Scientist: How does an antibody grip a site crowded with lysine and arginine? Those side chains have charged tips but greasy stems, and here they have acidic neighbours too. The target is a helix-turn-helix domain-containing protein, and the binder is an antibody Fv.

Target: MAKRVNNEPLRAMAERMFVEEGMTAKAIAATIDVTEQTIGRWRKGIQGDISWDEKRKQYLTAPNNIKKVLMTELGDLAEGKDSRIDVKAIAAVTKAIELLSDKVSAQIAMAVFKEFDSWMAVQDPEAAVSFLEWHKMFLLYKAQQEQ

Starting design: VH: EVQLVESGGGLVQPGGSLRLSCAASGFNFAKYSMNWVRQAPGKGLEWVGEIGDEWDDGTTHYAESVKGRFTISRDDSKNSLYLQMNSLKTEDTAVYYCARDSSDYDPYEPYDGGFDPWGQGTTVTVSS VL: DIVMTQTPLSLSVTPGQPASISCKSSQSLVDSEGYNLLNWVLQKPGQSPQRLIYEASNRASGVPDRFSGSGSGTDFTLKISRVEAEDVGVYYCMQLYSDPTFGQGTKLEIK

Computed backbone of the complex, before any changes:
């Protein structure tokens, strides 16, 4: 039985996958079990709304994404890797990150679950499988909260 | 005028390689997914593969009959689509068309799925 | 792959008379939002394919009113109300539910 109980969260989740995660239409369609044509219709935007393409453009230039780039550069610097941030700018970058502080996003939660699931599969594969539904439910909760 | 023009077809021996080009004009090429479709002599149409638009980071997908042998690429700065064909077989003999997805994702235009336009085709013959 | 079966494979029609082409899919082409993901494509002699109908029943821009598409699920029909000489060619149905596949083609000729 392919009855949909609540279709609005599914489309909202697909939108975040496209806009924030940078997933392809094909990958999203396979993940949530819809056609690429369905994703294409959604990607144009609901009537009167802007397209997912424009939302992704706005997302990539948003302060939250800038914070993510800065955190990656600081991590590389701390580990002695190549970084685009020189040492004398560390204090300014640290202050910029503090000003950009955010709650855990659905994107961050998904990345954490991906690492955790891989690690847990080595520790206790049955437990790893048993938490998959809860991880899905939590990601849907985060997606709704970020509306 | 929206146009697609294929080139690079020719005669090649089995096991050989050939690279097809599709030059696009009259539209914002980077915003559209692109496809290759072929037609063997006297036969019907067969989808070969696709490459995503600028937001799909050049992701490709292929028909099973060509997977591992054909590679689709694009150069948005040159408005060009490419098909690299390796390990060619006689059954790859066909006219090859490039085809644009009919819609971009501009919300001011209605969605209308499918392929539009199609190029004029370029002929590939794989024969000893 | 979704198999698309067209009938007839060849059709000879007197100018001014109607024509009808059937297309059947091996599975339903209805998506989760109720759209039928089927296109009709025409390849005129010596030309590349051109789109006629999308989503089973919508005419593409510039396609004359005499062309109409109908059907749902697995059974689809293309009708030409009054065939003209310029309508000769091979008609293909194409599904977009999954990786695209085409019917065998229906060759339309004038008597």
């Amino acid at each position: 039985m392919a009855k949909r109980v609540n279709n609005e969260p599914l489309r909202a989740m697909a939108e975040r996958m496209f806009v924030e995660e940078g997933m392809t239409a094909k990958a999203i369609a396979a993940t949530i079990d819809v056609t690429e044509q369905t994703i294409g219709r959604w990607r144009k935007g609901i009537q009167g709304d802007i397209s997912w393409d424009e939302k992704r453009k706005q997302y990539l230039t948003a302060p939250n994404n800038i914070k993510k780039v800065l955190m990656t550069e600081l991590g590389d610097l701390a580990e002695g890797k190549d970084s685009r941030i020189d040492v004398k700018a560390i204090a300014a970058v640290t202050k910029a990150i503090e000003l950009l502080s955010d709650k855990v996003s659905a994107q961050i939660a998904m990345a954490v679950f991906k690492e955790f699931d891989s690690w847990m599969a080595v520790q206790d594969p049955e437990a790893a499988v048993s938490f998959l539904e809860w991880h899905k439910m939590f990601l849907l909760y985060k997606a709704q909260q970020e509306q | 005028e929206v146009q697609l023009v294929e080139s690079g077809g020719g005669l090649v021996q089995p096991g050989g390689s050939l690279r097809l080009s599709c030059a696009a004009s009259g539209f914002n090429f980077a915003k559209y997914s692109m496809n290759w479709v072929r037609q063997a002599p006297g036969k019907g149409l067969e989808w070969v593969g696709e490459i995503g638009d600028e937001w799909d980071d050049g992701t490709t997908h292929y028909a099973e009959s060509v997977k591992g042998r054909f590679t689709i690429s694009r150069d948005d700065s040159k408005n060009s689509l490419y098909l690299q064909m390796n390990s060619l077989k006689t059954e790859d003999t066909a006219v090859y068309y490039c085809a644009r997805d009919s819609s971009d994702y501009d919300p001011y235009e209605p969605y209308d799925g499918g392929f539009d336009p199609w190029g004029q085709g370029t002929t590939v013959t794989v024969s000893s | 792959d979704i198999v698309m079966t067209q009938t007839p494979l060849s059709l000879s029609v007197t100018p001014g008379q109607p024509a009808s082409i059937s297309c059947k899919s091996s599975q339903s082409l209805v998506d989760s939002e109720g759209y039928n993901l089927l296109n009709w494509v025409l390849q005129k002699p010596g030309q590349s394919p051109q789109r006629l109908i999308y989503e089973a029943s919508n005419r593409a821009s510039g396609v004359p009113d005499r062309f109409s598409g109908s059907g749902s699920g697995t059974d689809f029909t293309l009708k030409i109300s009054r065939v003209e000489a310029e309508d000769v060619g091979v008609y293909y149905c194409m599904q977009l539910y999954s990786d695209p596949t085409f019917g065998q083609g229906t060759k339309l000729e004038i008597k």

Colleague: Acids can pair with the tips, while rings can lie along the stems. Every structure and binding effect I describe is predicted by a model, not measured in a laboratory. Numbering is sequential along each chain, and each variant is compared with the template, the best design so far.

Scientist: Is heavy Pro110Leu, in CDR-H3, likely to make the binder stickier?

Colleague: No, likely less sticky, so the proline stays. It only grazes target Lys44, yet with leucine the model cannot place the binder reliably. So faint a contact hardly explains that; perhaps the rigid proline holds the loop in shape.

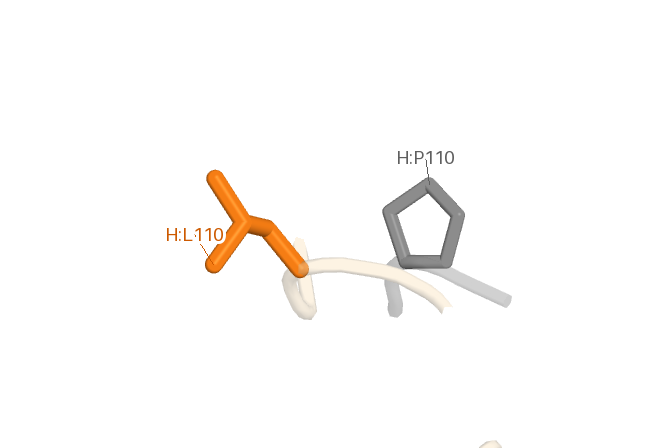
Heavy Pro110Leu, with the old side chain gray and the new one orange; target residues, blue in close-ups, are too distant to appear here. In every panel, a dashed line is a polar contact in that particular model; the text counts only contacts that most of the models share.

Scientist: Good or bad for binding: heavy Asp57Tyr, in CDR-H2?

Colleague: Good, by prediction, and it becomes the template. The aspartate has no consistent partner. Tyrosine hydrogen-bonds to the backbone of target Gly22 and to target Arg56, and also rests against that arginine. Its longer reach seems to put an idle position to work, even though heavy Asp53 now sits near the like charge of target Asp53.

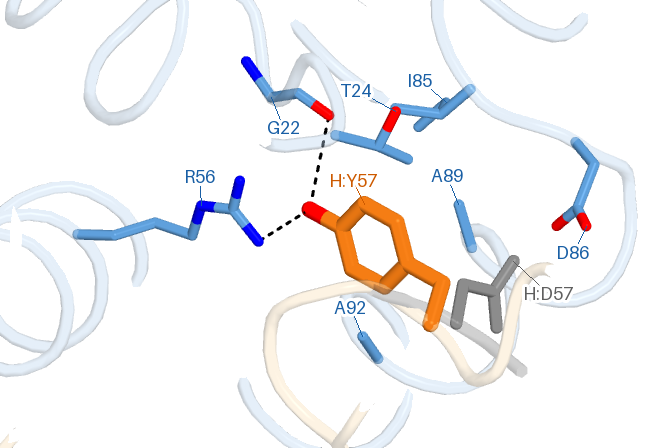
Heavy Asp57Tyr near target Gly22, Thr24 and Arg56, with the old binder laid onto the new pose.

Scientist: And heavy Tyr57His: good idea or bad idea?

Colleague: Bad idea; predicted binding drops, and tyrosine stays. Histidine merely brushes target Gly22, Thr24, Arg56 and Arg84, without the tyrosine's hydrogen bonds. The shorter ring probably cannot span the gap. Light Glu33 and Tyr35 pick up target Arg4, and the two Asp53 residues separate, but that evidently does not compensate.

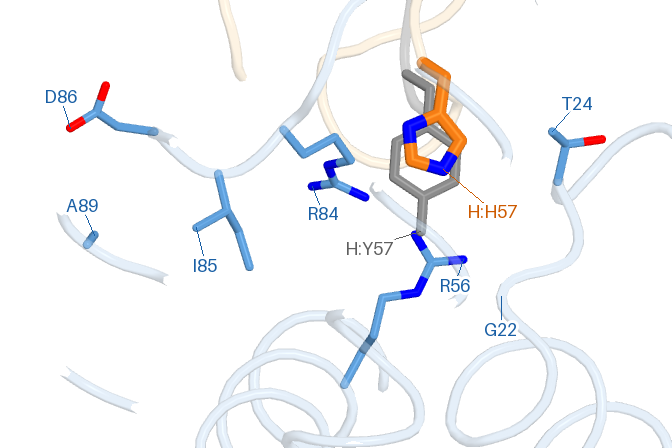
Heavy Tyr57His with target Gly22, Thr24, Arg56 and Arg84.

Scientist: Is heavy Tyr111Pro an improvement or a regression over the template?

Colleague: A large predicted regression. This CDR-H3 tyrosine lies along a target helix, covering Gln37, Gly40, Arg41 and Lys44, and with proline no convincing complex emerges. Glycine leaves room on a helix for a flat ring. Proline probably cannot cover that surface and may also bend the loop.

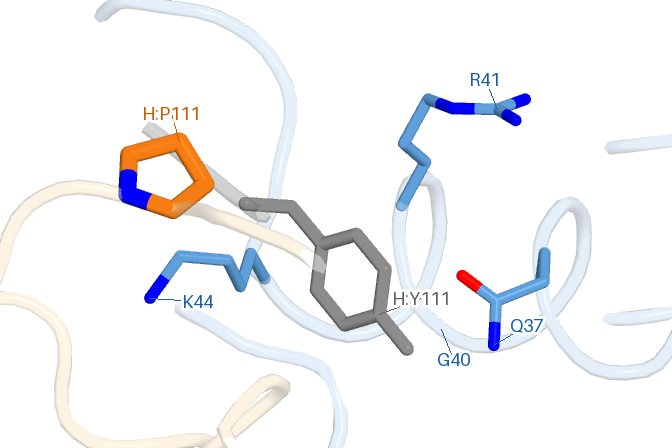
Heavy Tyr111Pro laid onto the earlier pose, with target Gln37, Gly40, Arg41 and Lys44.

Scientist: Tell me what heavy Tyr105Asp, in the same loop, does to affinity.

Colleague: It lowers predicted affinity sharply. The tyrosine nestles against target Gly40, Arg43 and Lys44, whereas the aspartate variant has no dependable placement. An acid looks attractive beside those basic residues, but I infer that this position needs a broad surface against their stems more than it needs charge.

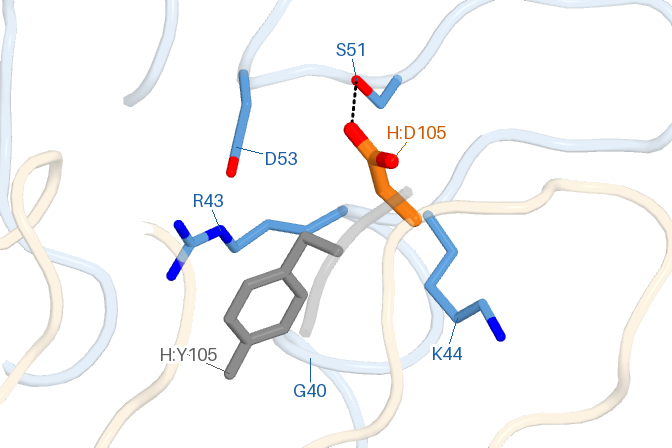
Heavy Tyr105Asp with target Gly40, Arg43 and Lys44.

Scientist: Would heavy Trp55Tyr, in CDR-H2, make it stickier?

Colleague: No, likely about unchanged, so the template keeps tryptophan. Tyrosine preserves the packing against target Asp53 and Arg56 and the backbone hydrogen bond to that arginine. It gives up target Lys57 and Leu60, while heavy Tyr57 settles against target Gly22. A smaller aromatic seems sufficient for the core of this contact.

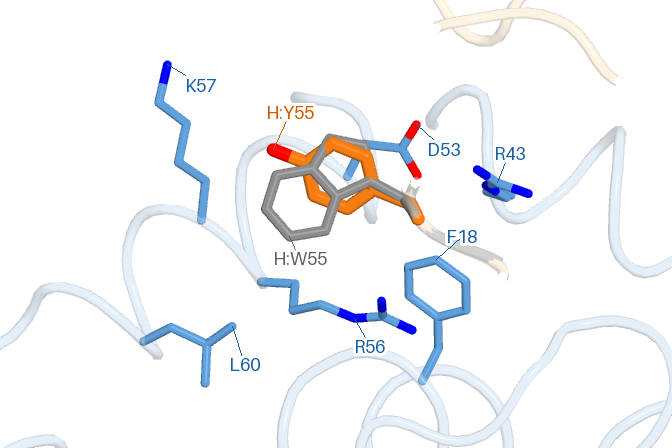
Heavy Trp55Tyr with target Asp53, Arg56, Lys57 and Leu60.

Scientist: Is heavy Tyr111Leu good or bad for binding?

Colleague: Very bad in the prediction. The ring that covers target Gln37, Gly40, Arg41 and Lys44 is gone, and the binder's position becomes uncertain. Leucine lacks proline's backbone restrictions and still fares badly, which suggests that the ring itself matters and a merely greasy side chain is insufficient.

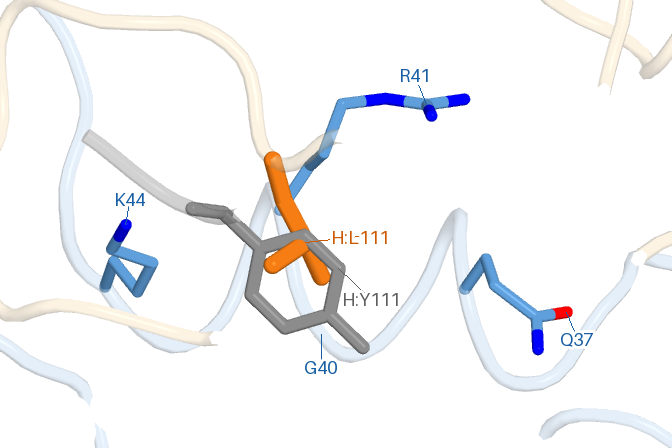
Heavy Tyr111Leu with target Gln37, Gly40, Arg41 and Lys44.

Scientist: Heavy Asp56Asn, in CDR-H2: good idea or bad?

Colleague: Good idea; computed affinity rises, and the swap is carried forward. Both residues touch target Thr24 and hydrogen-bond to the backbone of target Ala25. The aspartate's initial salt bridge to target Arg43 is already absent in the template, so its charge may be dispensable. Elsewhere, the close approach between heavy Asp53 and target Asp53 disappears, and heavy Tyr57 shifts its packing from target Arg56 to Gly22. Less repulsion is a plausible reason, though an indirect one.

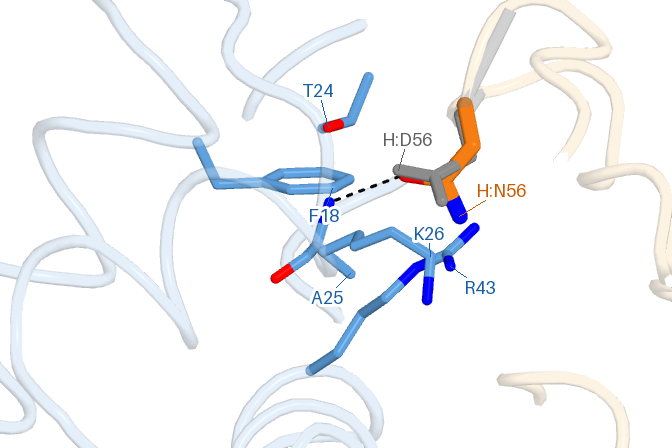
Heavy Asp56Asn with target Thr24, Ala25 and Arg43.

Scientist: Take heavy Trp55Val, Asn56Pro and Asp106Asn together with light Glu33Leu. Improvement or regression?

Colleague: A severe regression in modelled binding, with no trustworthy arrangement of the complex. In the template, heavy Trp55 leans on target Asp53, Arg56 and Lys57, heavy Asn56 bonds to target Ala25, and heavy Asp106 makes a backbone hydrogen bond to target Lys44. Light Glu33 pairs with target Arg41 and bonds to target Arg4 and Trp42. Losing aromatic surface or polar groups could each hurt, so no single swap takes the blame.

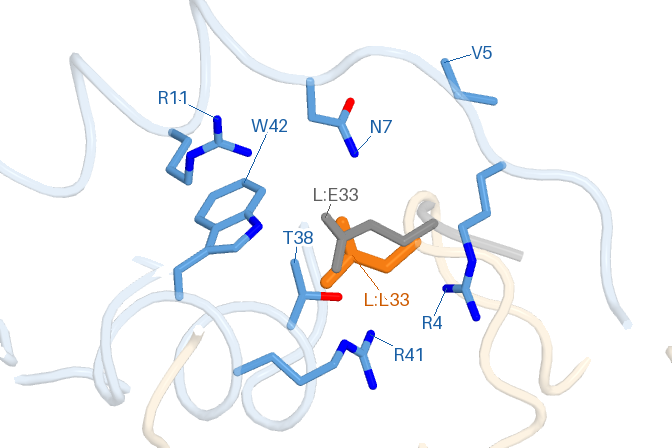
Light Glu33Leu laid onto the earlier pose, with target Arg4, Arg41 and Trp42.

Scientist: What does heavy Tyr57Gly do to affinity?

Colleague: It lowers it greatly, the model predicts. Tyrosine lies against target Gly22 and Thr24 and hydrogen-bonds to Gly22 and Arg56; glycine keeps no lasting contact. Heavy Trp55 regains target Leu60, but that is apparently a poor exchange. As with histidine, insufficient reach fits the result.

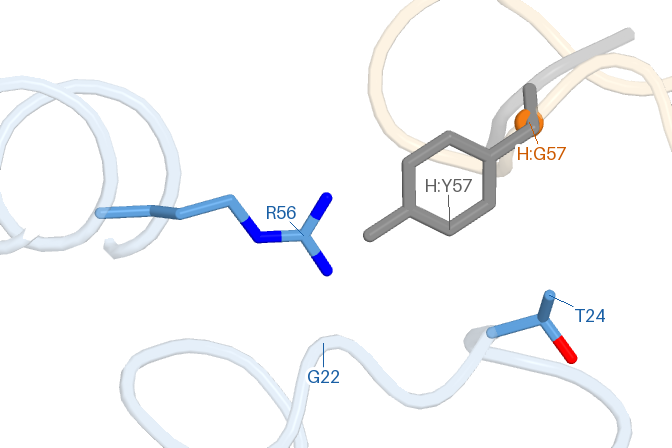
Heavy Tyr57Gly with target Gly22, Thr24 and Arg56.

Scientist: Is heavy Asp106Glu, combined with light Glu33Tyr, Leu96His and Tyr97Leu, likely to be stickier?

Colleague: No, likely far less sticky. In the template's CDR-L3, light Leu96 touches target Gln37 and light Tyr97 touches target Thr35. The variant changes both, removes the light Glu33 charge facing target Arg41, and lengthens heavy Asp106 beside target Lys44. Its docking is too uncertain to show which contacts survive, and the swaps cannot be judged separately.

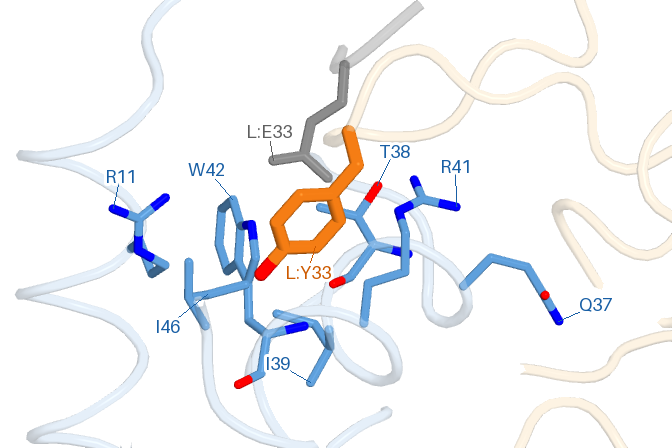
Light Glu33Tyr laid onto the earlier pose, with target Thr38, Arg41 and Trp42.

Scientist: Good or bad: light Ser32Ile, in CDR-L1?

Colleague: Good for predicted binding, so it joins the template. Isoleucine loses the serine's side-chain hydrogen bond to target Asn7 but keeps the backbone one, and fits against target Asn7, Val34 and Thr38. Next door, light Glu33 gains a hydrogen bond to target Asn7 and loses its salt bridge to target Arg41. Covering this partly nonpolar patch seems to outweigh the polar losses.

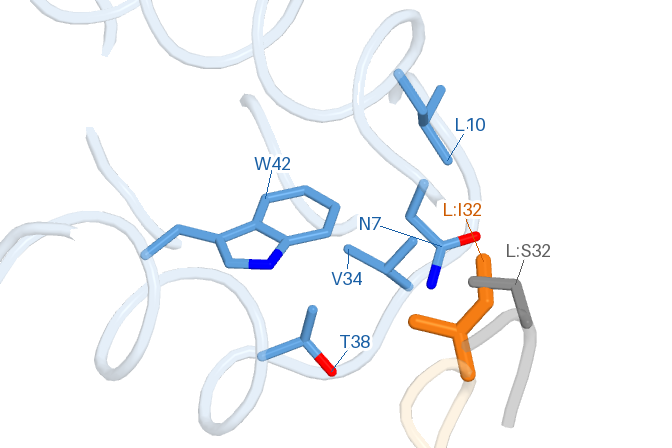
Light Ser32Ile with target Asn7, Leu10, Val34 and Thr38.

Scientist: On this template, is heavy Tyr57Gly a good idea or a bad one?

Colleague: A bad one; expected binding drops, though less steeply than before. Glycine again forfeits the hydrogen bonds to target Gly22 and Arg56 and the contact with target Thr24. The light-chain isoleucine may cushion the loss, but tyrosine stays.

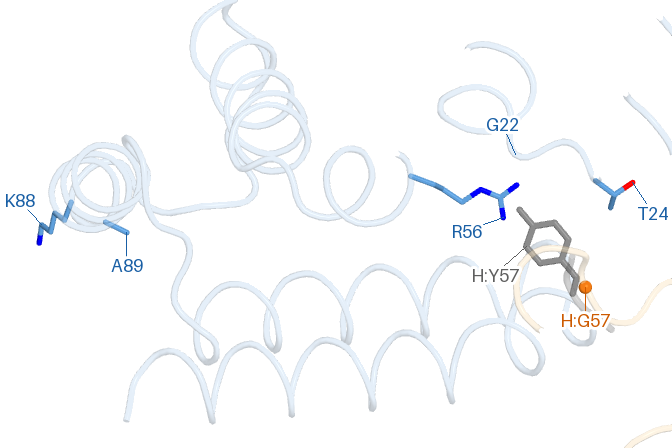
Heavy Tyr57Gly with target Gly22, Thr24, Arg56 and Lys88.

Scientist: Heavy Asp53Asn, Asn56Arg and Tyr57Asp, plus light Tyr35Phe: improvement or regression?

Colleague: A large computed regression, leaving no well-defined complex. The variant neutralizes the acid paired with target Arg43, puts a long cation where asparagine fits against target Thr24 and Ala25, and removes the tyrosine that reaches target Gly22 and Arg56. Light Tyr35, which rests on target Arg41, loses its hydroxyl. Aspartate at heavy 57 has already ranked below tyrosine, but any of these swaps could contribute.

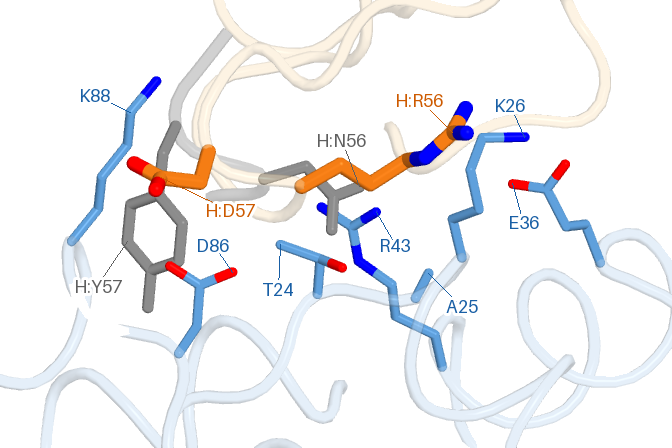
Heavy Tyr57Asp and Asn56Arg laid onto the earlier pose, with target Thr24, Ala25, Lys26 and Arg43.

Scientist: Tell me what light Asp31Tyr does to affinity.

Colleague: It lowers predicted affinity steeply. This CDR-L1 aspartate forms a salt bridge with target Arg41, and with tyrosine the model is unsure where the binder sits. The same exchange helps at heavy 57, but there the acid has no partner. Here it probably sacrifices a useful charge pair, and the ring may also crowd the site.

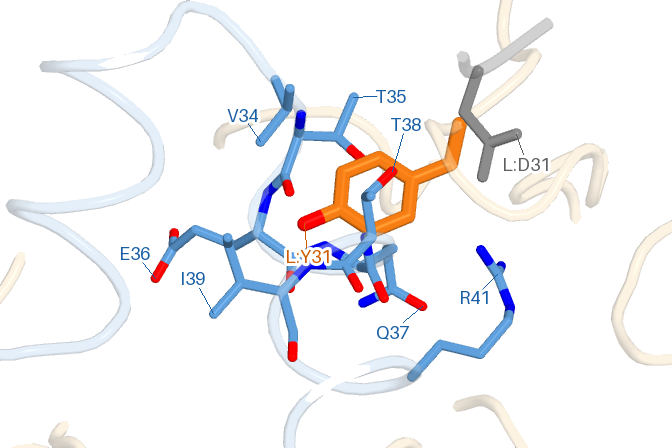
Light Asp31Tyr laid onto the earlier pose, with target Gln37, Thr38 and Arg41.

Scientist: Are heavy Asp104Glu, Asp106Glu, Pro107Asp and Glu109Gln, all in CDR-H3, likely to make it stickier together?

Colleague: Yes, likely stickier, and all are kept. Heavy Pro107 only skims the target, whereas Asp107 forms a salt bridge with target Lys44. Heavy Glu104 and Gln109 retain backbone hydrogen bonds to that lysine, although position 104 loses its salt bridge. Heavy Glu106 leaves Lys44 to pair with target Lys57 and touch target Asp53, at the price of nearing the negative charges of target Asp53 and Glu54. Heavy Tyr105 adds a backbone hydrogen bond to target Ser51. Spreading the acids across both lysines may explain the gain, but the credit belongs to the group.

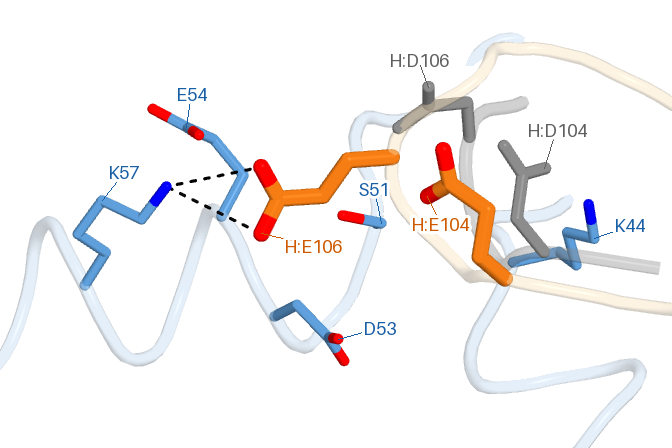
Heavy Asp106Glu and Asp104Glu with target Lys44, Ser51, Asp53, Glu54 and Lys57.

Scientist: Which design ranks best overall?

Colleague: That one, with predicted binding far better than the start and a confidently modelled interface. It carries heavy Asp56Asn, Asp57Tyr, Asp104Glu, Asp106Glu, Pro107Asp and Glu109Gln, plus light Ser32Ile.

Its sequence: VH: EVQLVESGGGLVQPGGSLRLSCAASGFNFAKYSMNWVRQAPGKGLEWVGEIGDEWNYGTTHYAESVKGRFTISRDDSKNSLYLQMNSLKTEDTAVYYCARDSSEYEDYQPYDGGFDPWGQGTTVTVSS VL: DIVMTQTPLSLSVTPGQPASISCKSSQSLVDIEGYNLLNWVLQKPGQSPQRLIYEASNRASGVPDRFSGSGSGTDFTLKISRVEAEDVGVYYCMQLYSDPTFGQGTKLEIK

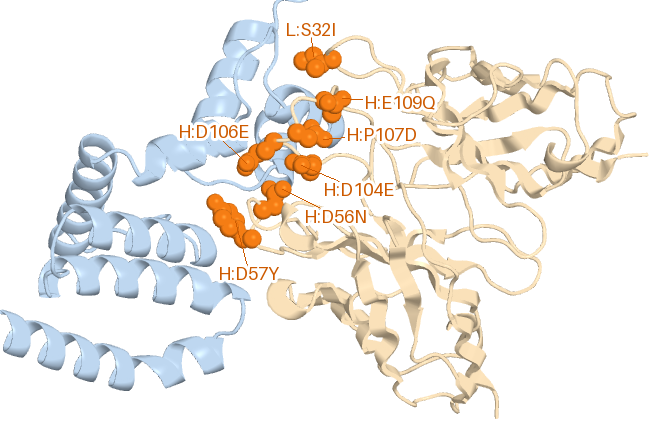
The whole final complex, with the target pale blue, the binder pale orange and side chains that differ from the start as orange spheres.

Scientist: So what does this target want from a binder?

Colleague: The predictions favor rings against the helix running from target Gln37 to Lys44, supplied by heavy Tyr105 and Tyr111, with proline retained at heavy 110. In CDR-H2 they favor tryptophan or tyrosine at heavy 55, neutral asparagine at 56, and a tyrosine at 57 to reach target Gly22 and Arg56. At light 32, they prefer isoleucine against target Val34 and Thr38.

Acids are favored where they have a basic partner, most clearly light Asp31 with target Arg41. The best design also pairs heavy Glu50, Asp53, Glu106 and Asp107 with target Lys26, Arg43, Lys57 and Lys44 respectively, though no variant isolates those pairs. The predictions argue against shrinking the heavy-chain tyrosines at 57, 105 and 111, replacing the paired acid at light 31 with a ring, or trading a well-seated ring for an acid just because the site is basic.